A nanobody against the ribosomal protein L38E

The surface that this nanobody covered on its target, the 50S ribosomal protein L38E from Thermoproteota, was mostly helical. A short stretch near the N-terminus lay beside a helix from later in the chain, and together they presented hydrophobic side chains bordered by charged and polar ones. All structures and binding effects described here were computed with a model, and none was measured.

Target sequence: MPKEVKTVEEFLEAAKRASECRVKKSYVYVKTENGVEKRPILKVKARTRRYLYTLKFEDYEKGLEFAKQLKDMVAKGEVCGGNLVVLDKDVEQQLS

Starting nanobody (VHH) sequence: EVQLVESGGGLVQAGGSLRLSCVASGITVRDSLLAWYRQPPGNERDWVATIFGSILEYADSVKGRFTVSRDNAKNTLYLQMNSLEPEDTATYYCWDFRNRIWGQGTLVTVSS

This is the structural model for those sequences.
């Protein structure tokens, strides 16, 4: 079941119990005075048995900063069962 | 070998301000996920604030009154507490997520 969390603290608690984490670029549509604008966001997800915990970063660059640190934690086996999936090639390049 | 040492607690009147410090060794504050927690007398530890790179997060009960910051040259985390209320009375701890290390805490008492 999907479940949204609102803070990095909540996400990392779920990630300690997760078998896998995912990083996905998404978009939101924002109405401006000049029409509808498409804005990138970053989502991080932690797969547990019951829930796919999702933290949304509406500030894409802050999301990338978090994802870099998450990648390091995953590489050291601290969270996500040591498994991270980056679902977008451009995001993967930005995290390297 | 990781050590966190809080300081700056004390007795303060309601409406007052106080700045707490957490000096770190064995980790680099700039690169760490660090948080402030507090434990009111007779209660469990409650999350207060988190700093991680440019990410700053606050519990609803302290938003607008508390500010977390760091000084990377001194390897120190700060919690600036303004507009203090008696309900803010607690022992304040800093926390390093990756090493699962607490500091020993600093007591803040807010009198009415």
């Amino acid at each position: 079941m999907p479940k949204e969390v609102k803070t990095v603290e909540e996400f990392l608690e779920a990630a300690k119990r997760a078998s896998e984490c995912r990083v996905k670029k998404s978009y939101v549509y924002v109405k401006t005075e000049n029409g509808v604008e498409k804005r990138p966001i970053l989502k991080v997800k932690a797969r547990t048995r019951r829930y796919l915990y999702t933290l949304k970063f509406e500030d894409y660059e802050k999301g990338l900063e978090f994802a870099k640190q998450l990648k390091d934690m995953v590489a050291k086996g601290e969270v996500c069962g040591g498994n991270l999936v980056v679902l977008d090639k451009d995001v993967e390049q930005q995290l390297s | 070998e990781v050590q966190l040492v809080e300081s700056g607690g004390g007795l303060v009147q309601a409406g007052g301000s106080l700045r707490l410090s957490c000096v770190a060794s064995g980790i680099t504050v700039r690169d760490s996920l660090l948080a402030w927690y507090r434990q009111p007398p007779g209660n469990e530890r409650d999350w207060v604030a988190t700093i991680f790179g440019s990410i700053l997060e606050y519990a609803d009960s302290v938003k607008g009154r508390f500010t977390v910051s760091r000084d990377n040259a001194k390897n120190t985390l700060y919690l600036q507490m303004n507009s203090l209320e008696p309900e803010d009375t607690a022992t304040y701890y800093c926390w390093d997520f990756r090493n699962r290390i607490w500091g020993q805490g600093t007591l803040v008492t807010v009198s009415s």

Residues are numbered sequentially along each chain, not by an antibody scheme. In the starting design, the binder's framework residues W47 and Y37 met target T7 and E9, respectively, and its three CDR loops supplied the other contacts. Each candidate was made by editing the current lead, initially this starting design, and was compared with that lead.

Candidate 1. The edit R98->S replaced a CDR3 arginine that formed salt bridges with target D72 and E78, lay against M73 and sat near the like charge of K76. It was predicted to be deleterious, and the model could not place the variant reliably. Serine is short and uncharged, so losing the salt bridges and the hydrophobic contact probably outweighed any relief from repulsion.

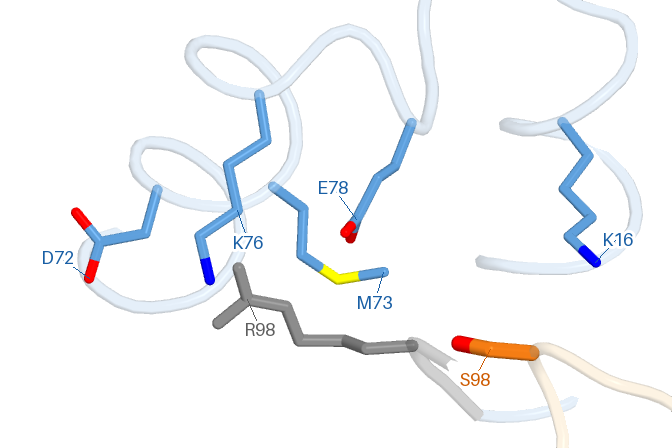
R98->S is shown with target K16, D72, M73, K76 and E78, with the old side chain in gray, the new one in orange and the target's residues in blue. Here and below, any dashes link polar atoms that lie close in one sampled model; the description keeps to bonds found in a majority of the models.

Candidate 2. In CDR2, E57 rested against target T7 and V8 and hydrogen bonded to the backbone of V8. With E57->L, predicted binding was much weaker, and no trustworthy complex emerged. Leucine can make hydrophobic contacts but has no atom to accept a hydrogen bond, so it may have left a backbone NH on the target covered and without a partner.

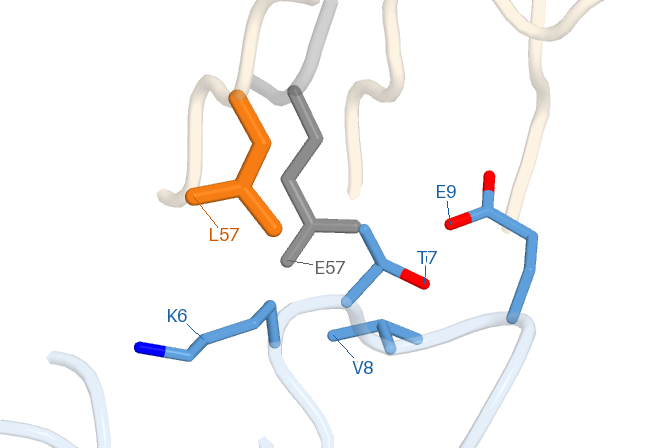
E57->L is shown beside target K6, T7, V8 and E9.

Candidate 3. E57->Q exchanged the same glutamate, with its contacts to target T7 and V8, for an amide. The edit was predicted to be neutral and was not kept. Glutamine preserved those contacts, including the V8 backbone bond, and added a bond to the backbone of target K6. Elsewhere, binder R100 gained a salt bridge with target E13, while binder L33 left target L12. The site appeared to need a hydrogen-bond acceptor more than a negative charge.

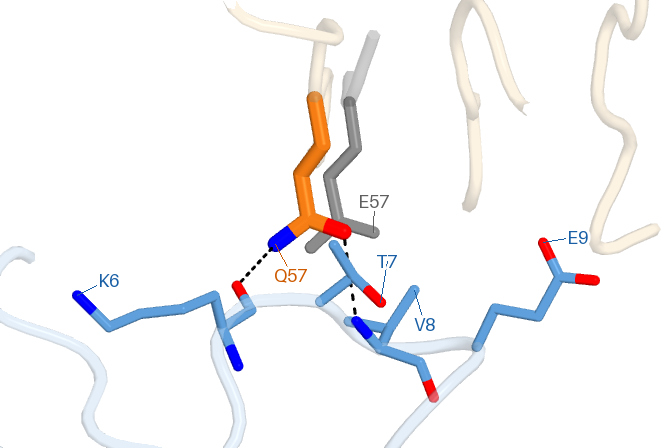
E57->Q is shown beside target K6, T7, V8 and E9.

Candidate 4. E57->K reversed the charge of the residue bonded to the target's V8 backbone. The predicted effect was strongly negative, and the binder's position became uncertain. Lysine's ammonium group donates hydrogen bonds but cannot accept them, which likely made it a poor partner for a backbone NH.

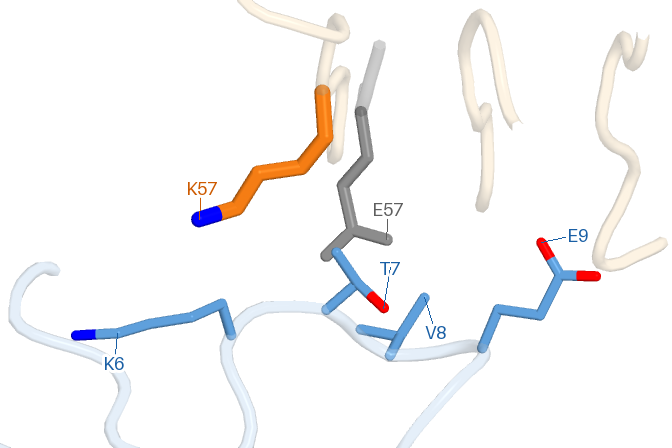
E57->K is shown with target K6, T7, V8 and E9.

Candidate 5. D31, in CDR1, only grazed target Q69, and D31->E lengthened it by one carbon. This was predicted to be tolerated, with no real gain, so the current lead stayed. Glutamate made the same marginal contact, as might be expected of a conservative edit at the rim of an interface.

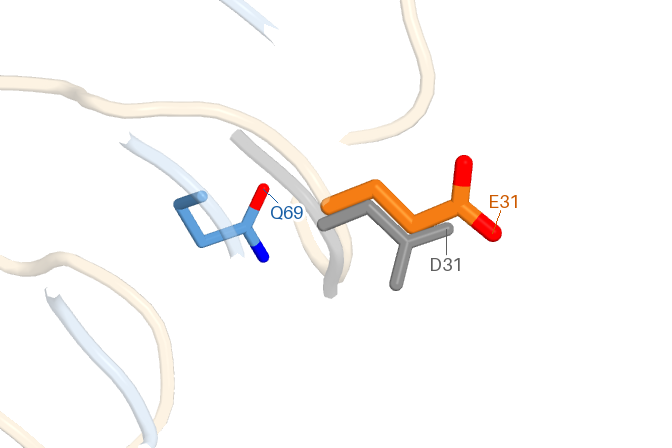
D31->E is shown next to target Q69.

Candidate 6. E57->M put a flexible, largely nonpolar side chain where glutamate had touched target T7 and bonded to V8. Predicted binding was weaker, though the drop was smaller than with leucine or lysine. The model found no dependable arrangement for the pair. Methionine has roughly the right length, but its sulfur is a poor acceptor and probably could not replace the backbone bond.

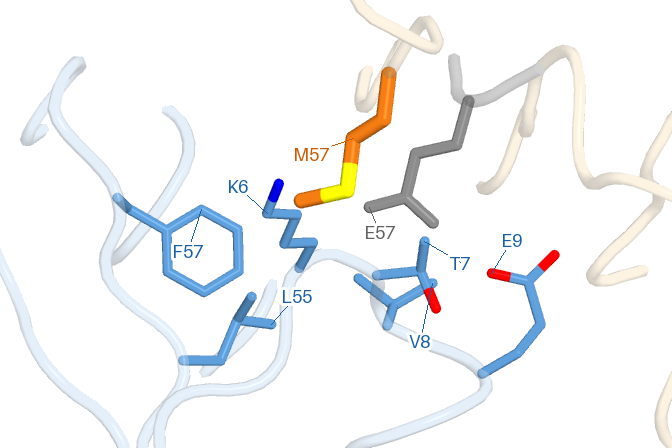
E57->M is shown with target K6, T7, V8, E9, L55 and F57.

Candidate 7. Three edits came together: L33->I, G53->M and R98->K. Binder L33 had rested on target L12, G53 had just brushed E65, and R98 had engaged D72, M73 and E78. The combination was predicted to be damaging and gave no reliable complex. Altered branching at 33, added bulk at 53 or a different charged group at 98 could each have contributed, and their effects could not be separated.

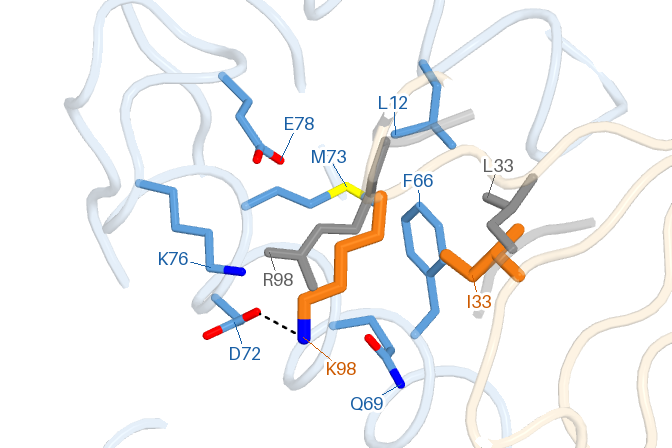
R98->K and L33->I are shown with target L12, F66, Q69, D72, M73, K76 and E78.

Candidate 8. I55->W enlarged a CDR2 residue that nestled against target V8 and F66. The edit was predicted to be highly deleterious, with no convincing placement of the binder. A plausible reason is that the rigid indole was too big for a space that had accommodated an aliphatic side chain.

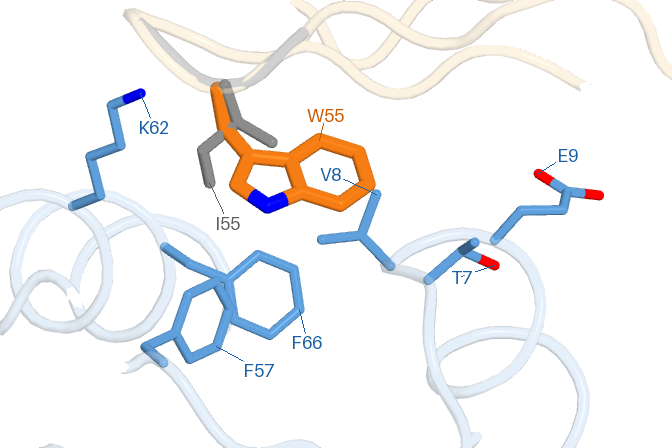
I55->W is overlaid on the earlier design's pose, with target T7, V8, E9, F57, K62 and F66.

Candidate 9. This candidate combined S54->D, E57->Q and F97->Y. Binder S54 had hydrogen bonded to target E65, E57 had held T7 and V8, and F97 in CDR3 had lain against L12, K16 and M73. The set was predicted to be beneficial, and all three edits entered the current lead. D54 formed a salt bridge with target K62, Q57 kept the V8 backbone bond, and Y97 hydrogen bonded to target E9 while staying against L12. Binder R98 gained a backbone hydrogen bond with target K76, binder R100 moved from the like-charged K16 to E78, and binder L33 left L12. Better pairing of polar groups may explain the gain, but this comparison could not assign it to any one edit.

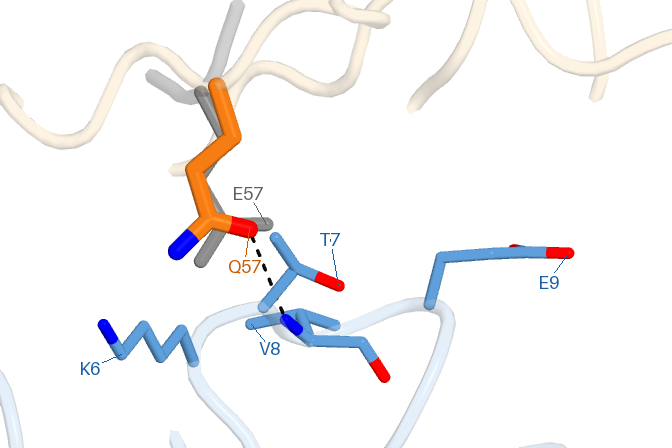
E57->Q is shown among target K6, T7, V8 and E9.

Candidate 10. In the current lead, CDR1 residue L33 lay against target V8. The predicted effect of L33->P was negative. Proline made only a glancing contact with target Q69. Binder F52 shifted from target E65 toward V8 and L12, and binder I55 gained F66, but the hydrogen bonds from binder Y97 to E9 and binder R98 to K76 disappeared. Proline's shorter reach and constrained backbone may have changed how the loops sat.

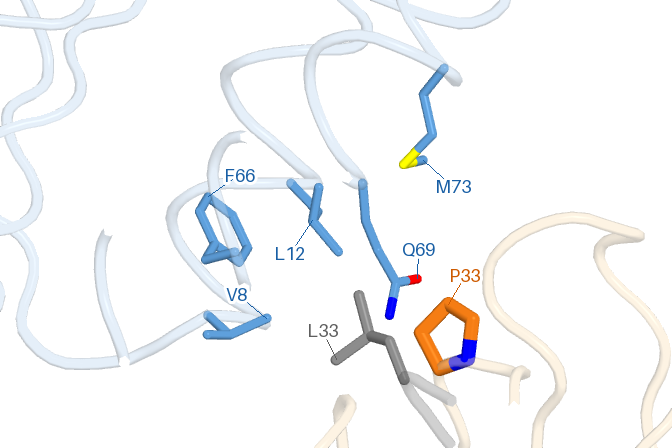
L33->P is shown with target V8, L12, F66, Q69 and M73.

Candidate 11. L33->Y placed an aromatic ring at the same position facing target V8. Predicted binding was far weaker, and the model could not settle on a complex. Tyrosine may have crowded the site. Taken with proline, this suggested that a medium-sized aliphatic side chain fitted best.

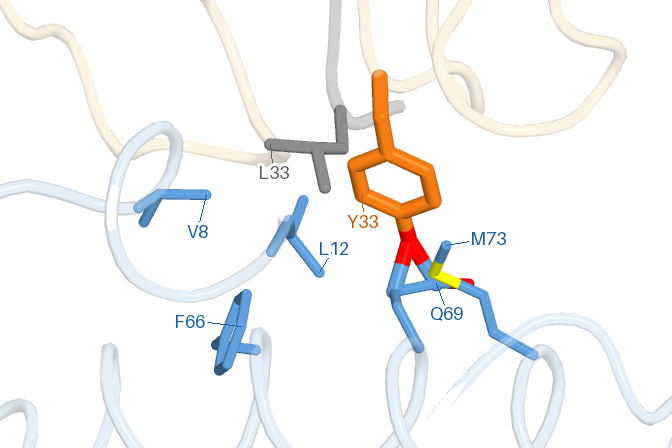
L33->Y is shown with target V8, L12, F66, Q69 and M73.

Candidate 12. R100->L removed a CDR3 arginine that lay along target E78 and formed a salt bridge with it. This was predicted to be severely damaging, and the docking was too uncertain to interpret. Leucine cannot pair with a carboxylate, so it was probably ill suited to this charged edge.

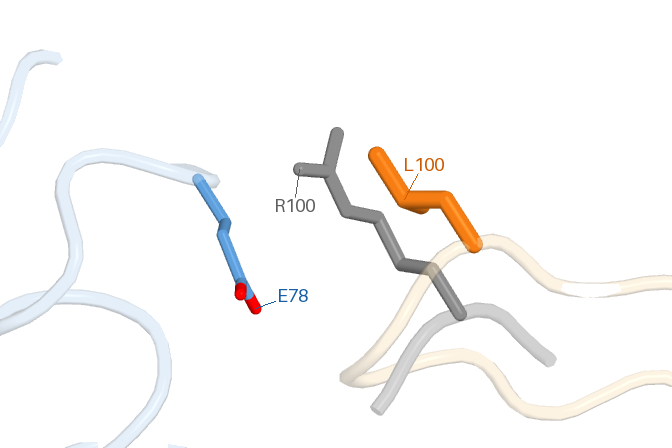
R100->L is shown next to target E78.

Candidate 13. Y97->F took the hydroxyl off the tyrosine that bonded to target E9 and leaned on L12. The predicted effect was sharply negative, leaving no credible binding geometry. Because only the hydroxyl differed, the result pointed to the E9 hydrogen bond as important in this lead. The starting design had managed with phenylalanine, so that dependence probably reflected the accompanying edits at 54 and 57.

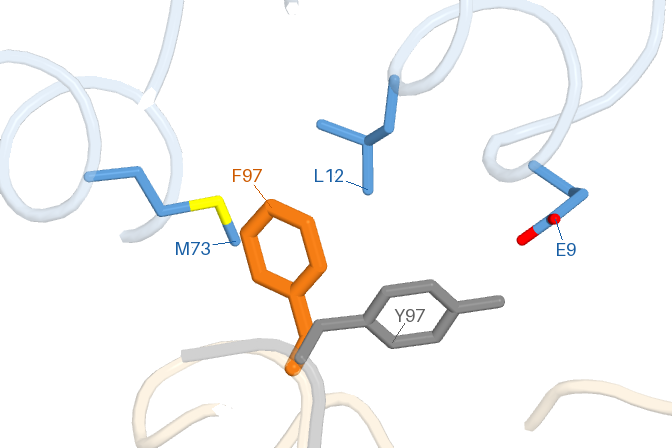
Y97->F is overlaid on the earlier design's pose, with target E9, L12 and M73.

Candidate 14. Binder I55 now sat against target F57 and K62, and I55->V shortened it by one carbon. The edit was predicted to be deleterious. Valine kept the K62 contact but no longer reached F57, and binder F52 lost target Q69. If tryptophan had been too large here, valine seemed too short.

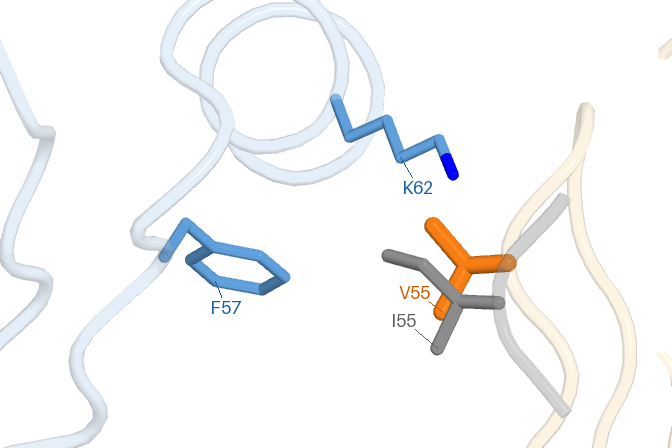
I55->V is shown with target F57 and K62.

Candidate 15. Q57->K replaced the glutamine that touched target T7 and V8 and bonded to the V8 backbone. Predicted binding was much weaker, and no reliable pose was found. Lysine had now fared badly in two backgrounds, supporting the inference that this position needed an acceptor.

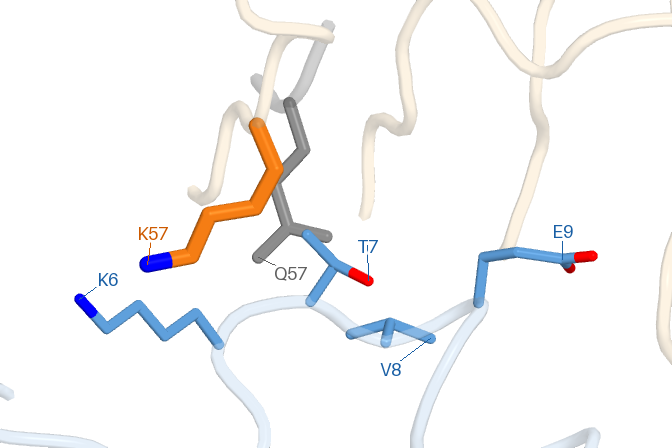
Q57->K is shown beside target K6, T7, V8 and E9.

Candidate 16. I55->L kept the size of the side chain facing target F57 and K62 but moved its branch point outward. It was predicted to be advantageous and was carried into the current lead. Leucine made only light contact with target V8 and F57, while binder F52 gained a contact with target K62. These contacts did not clearly explain the gain, although leucine's shape may have let the loop settle better.

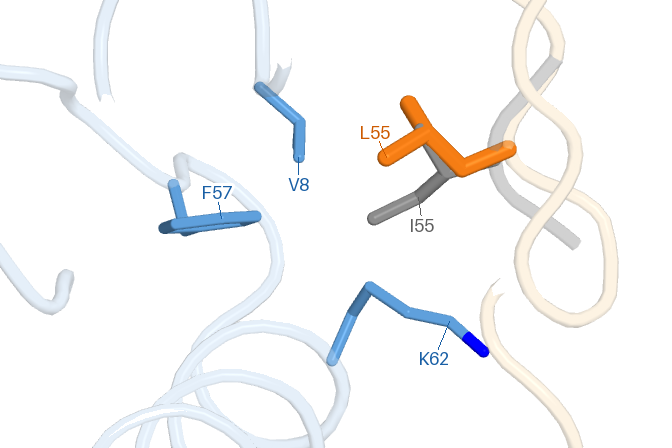
I55->L is shown with target V8, F57 and K62.

Candidate 17. F52->V trimmed a CDR2 ring that spread across target K62, E65, F66 and Q69. Predicted binding was stronger, and the edit was kept. Valine retained F66 and Q69. Binder D31 gained a backbone hydrogen bond with target Q69, binder L33 moved from V8 to Q69, and binder T50 met V8. The salt bridge from binder D54 to K62 and the backbone bond from binder R98 to K76 were lost. The smaller side chain may have let its neighbors approach the target more closely, offsetting those losses.

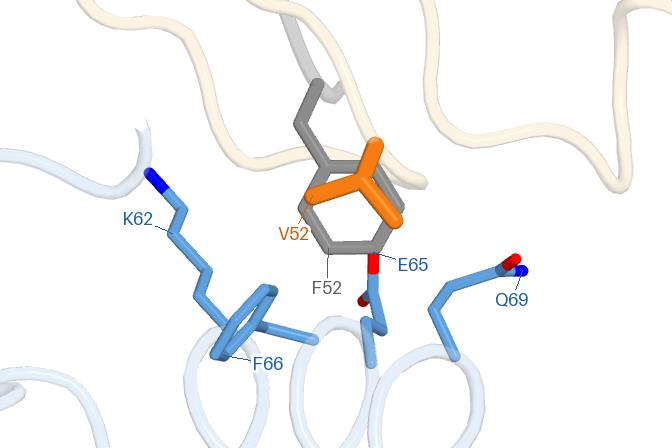
F52->V is shown with target K62, E65, F66 and Q69.

Candidate 17 was the best design overall, carrying F52->V, S54->D, I55->L, E57->Q and F97->Y. Its interface was modelled with confidence, and its predicted binding was far stronger than that of the starting design.

Final sequence: EVQLVESGGGLVQAGGSLRLSCVASGITVRDSLLAWYRQPPGNERDWVATIVGDLLQYADSVKGRFTVSRDNAKNTLYLQMNSLEPEDTATYYCWDYRNRIWGQGTLVTVSS

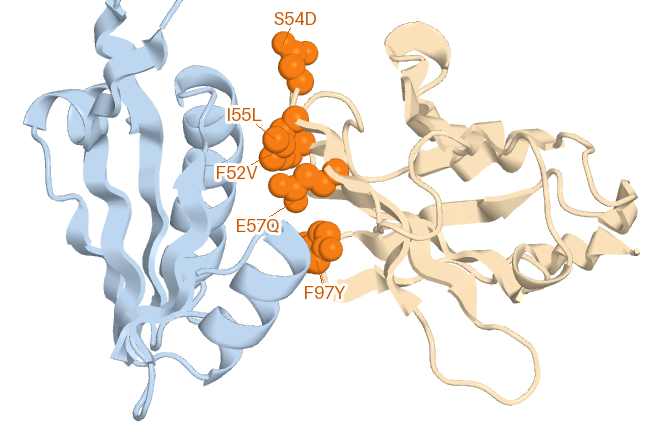
The whole final complex is shown with the target in pale blue, the binder in pale orange and the side chains that differ from the start as orange spheres.

Near the target's N-terminus, the predictions favored precise polar partners: glutamine or glutamate at binder position 57 for the V8 backbone, and tyrosine at 97 to bond to E9 and cover L12. Framework Y37 and W47 also contacted this stretch, though neither was varied. Across target F57, K62, F66 and Q69, they favored modest aliphatic side chains, with leucine at binder 33 and 55 and valine at 52. Toward the acidic D72 and E78, they favored keeping arginine at binder 98 and 100, although R100 was not among the final design's main contacts. Binder D54 was a less certain choice, since it was never tested alone and ended near the like-charged target E65, while position 31 accepted either acidic residue. The predictions argued against nonpolar residues or lysine at 57, large aromatics at 33 or 55, proline at 33, valine at 55, and removing the hydroxyl at 97.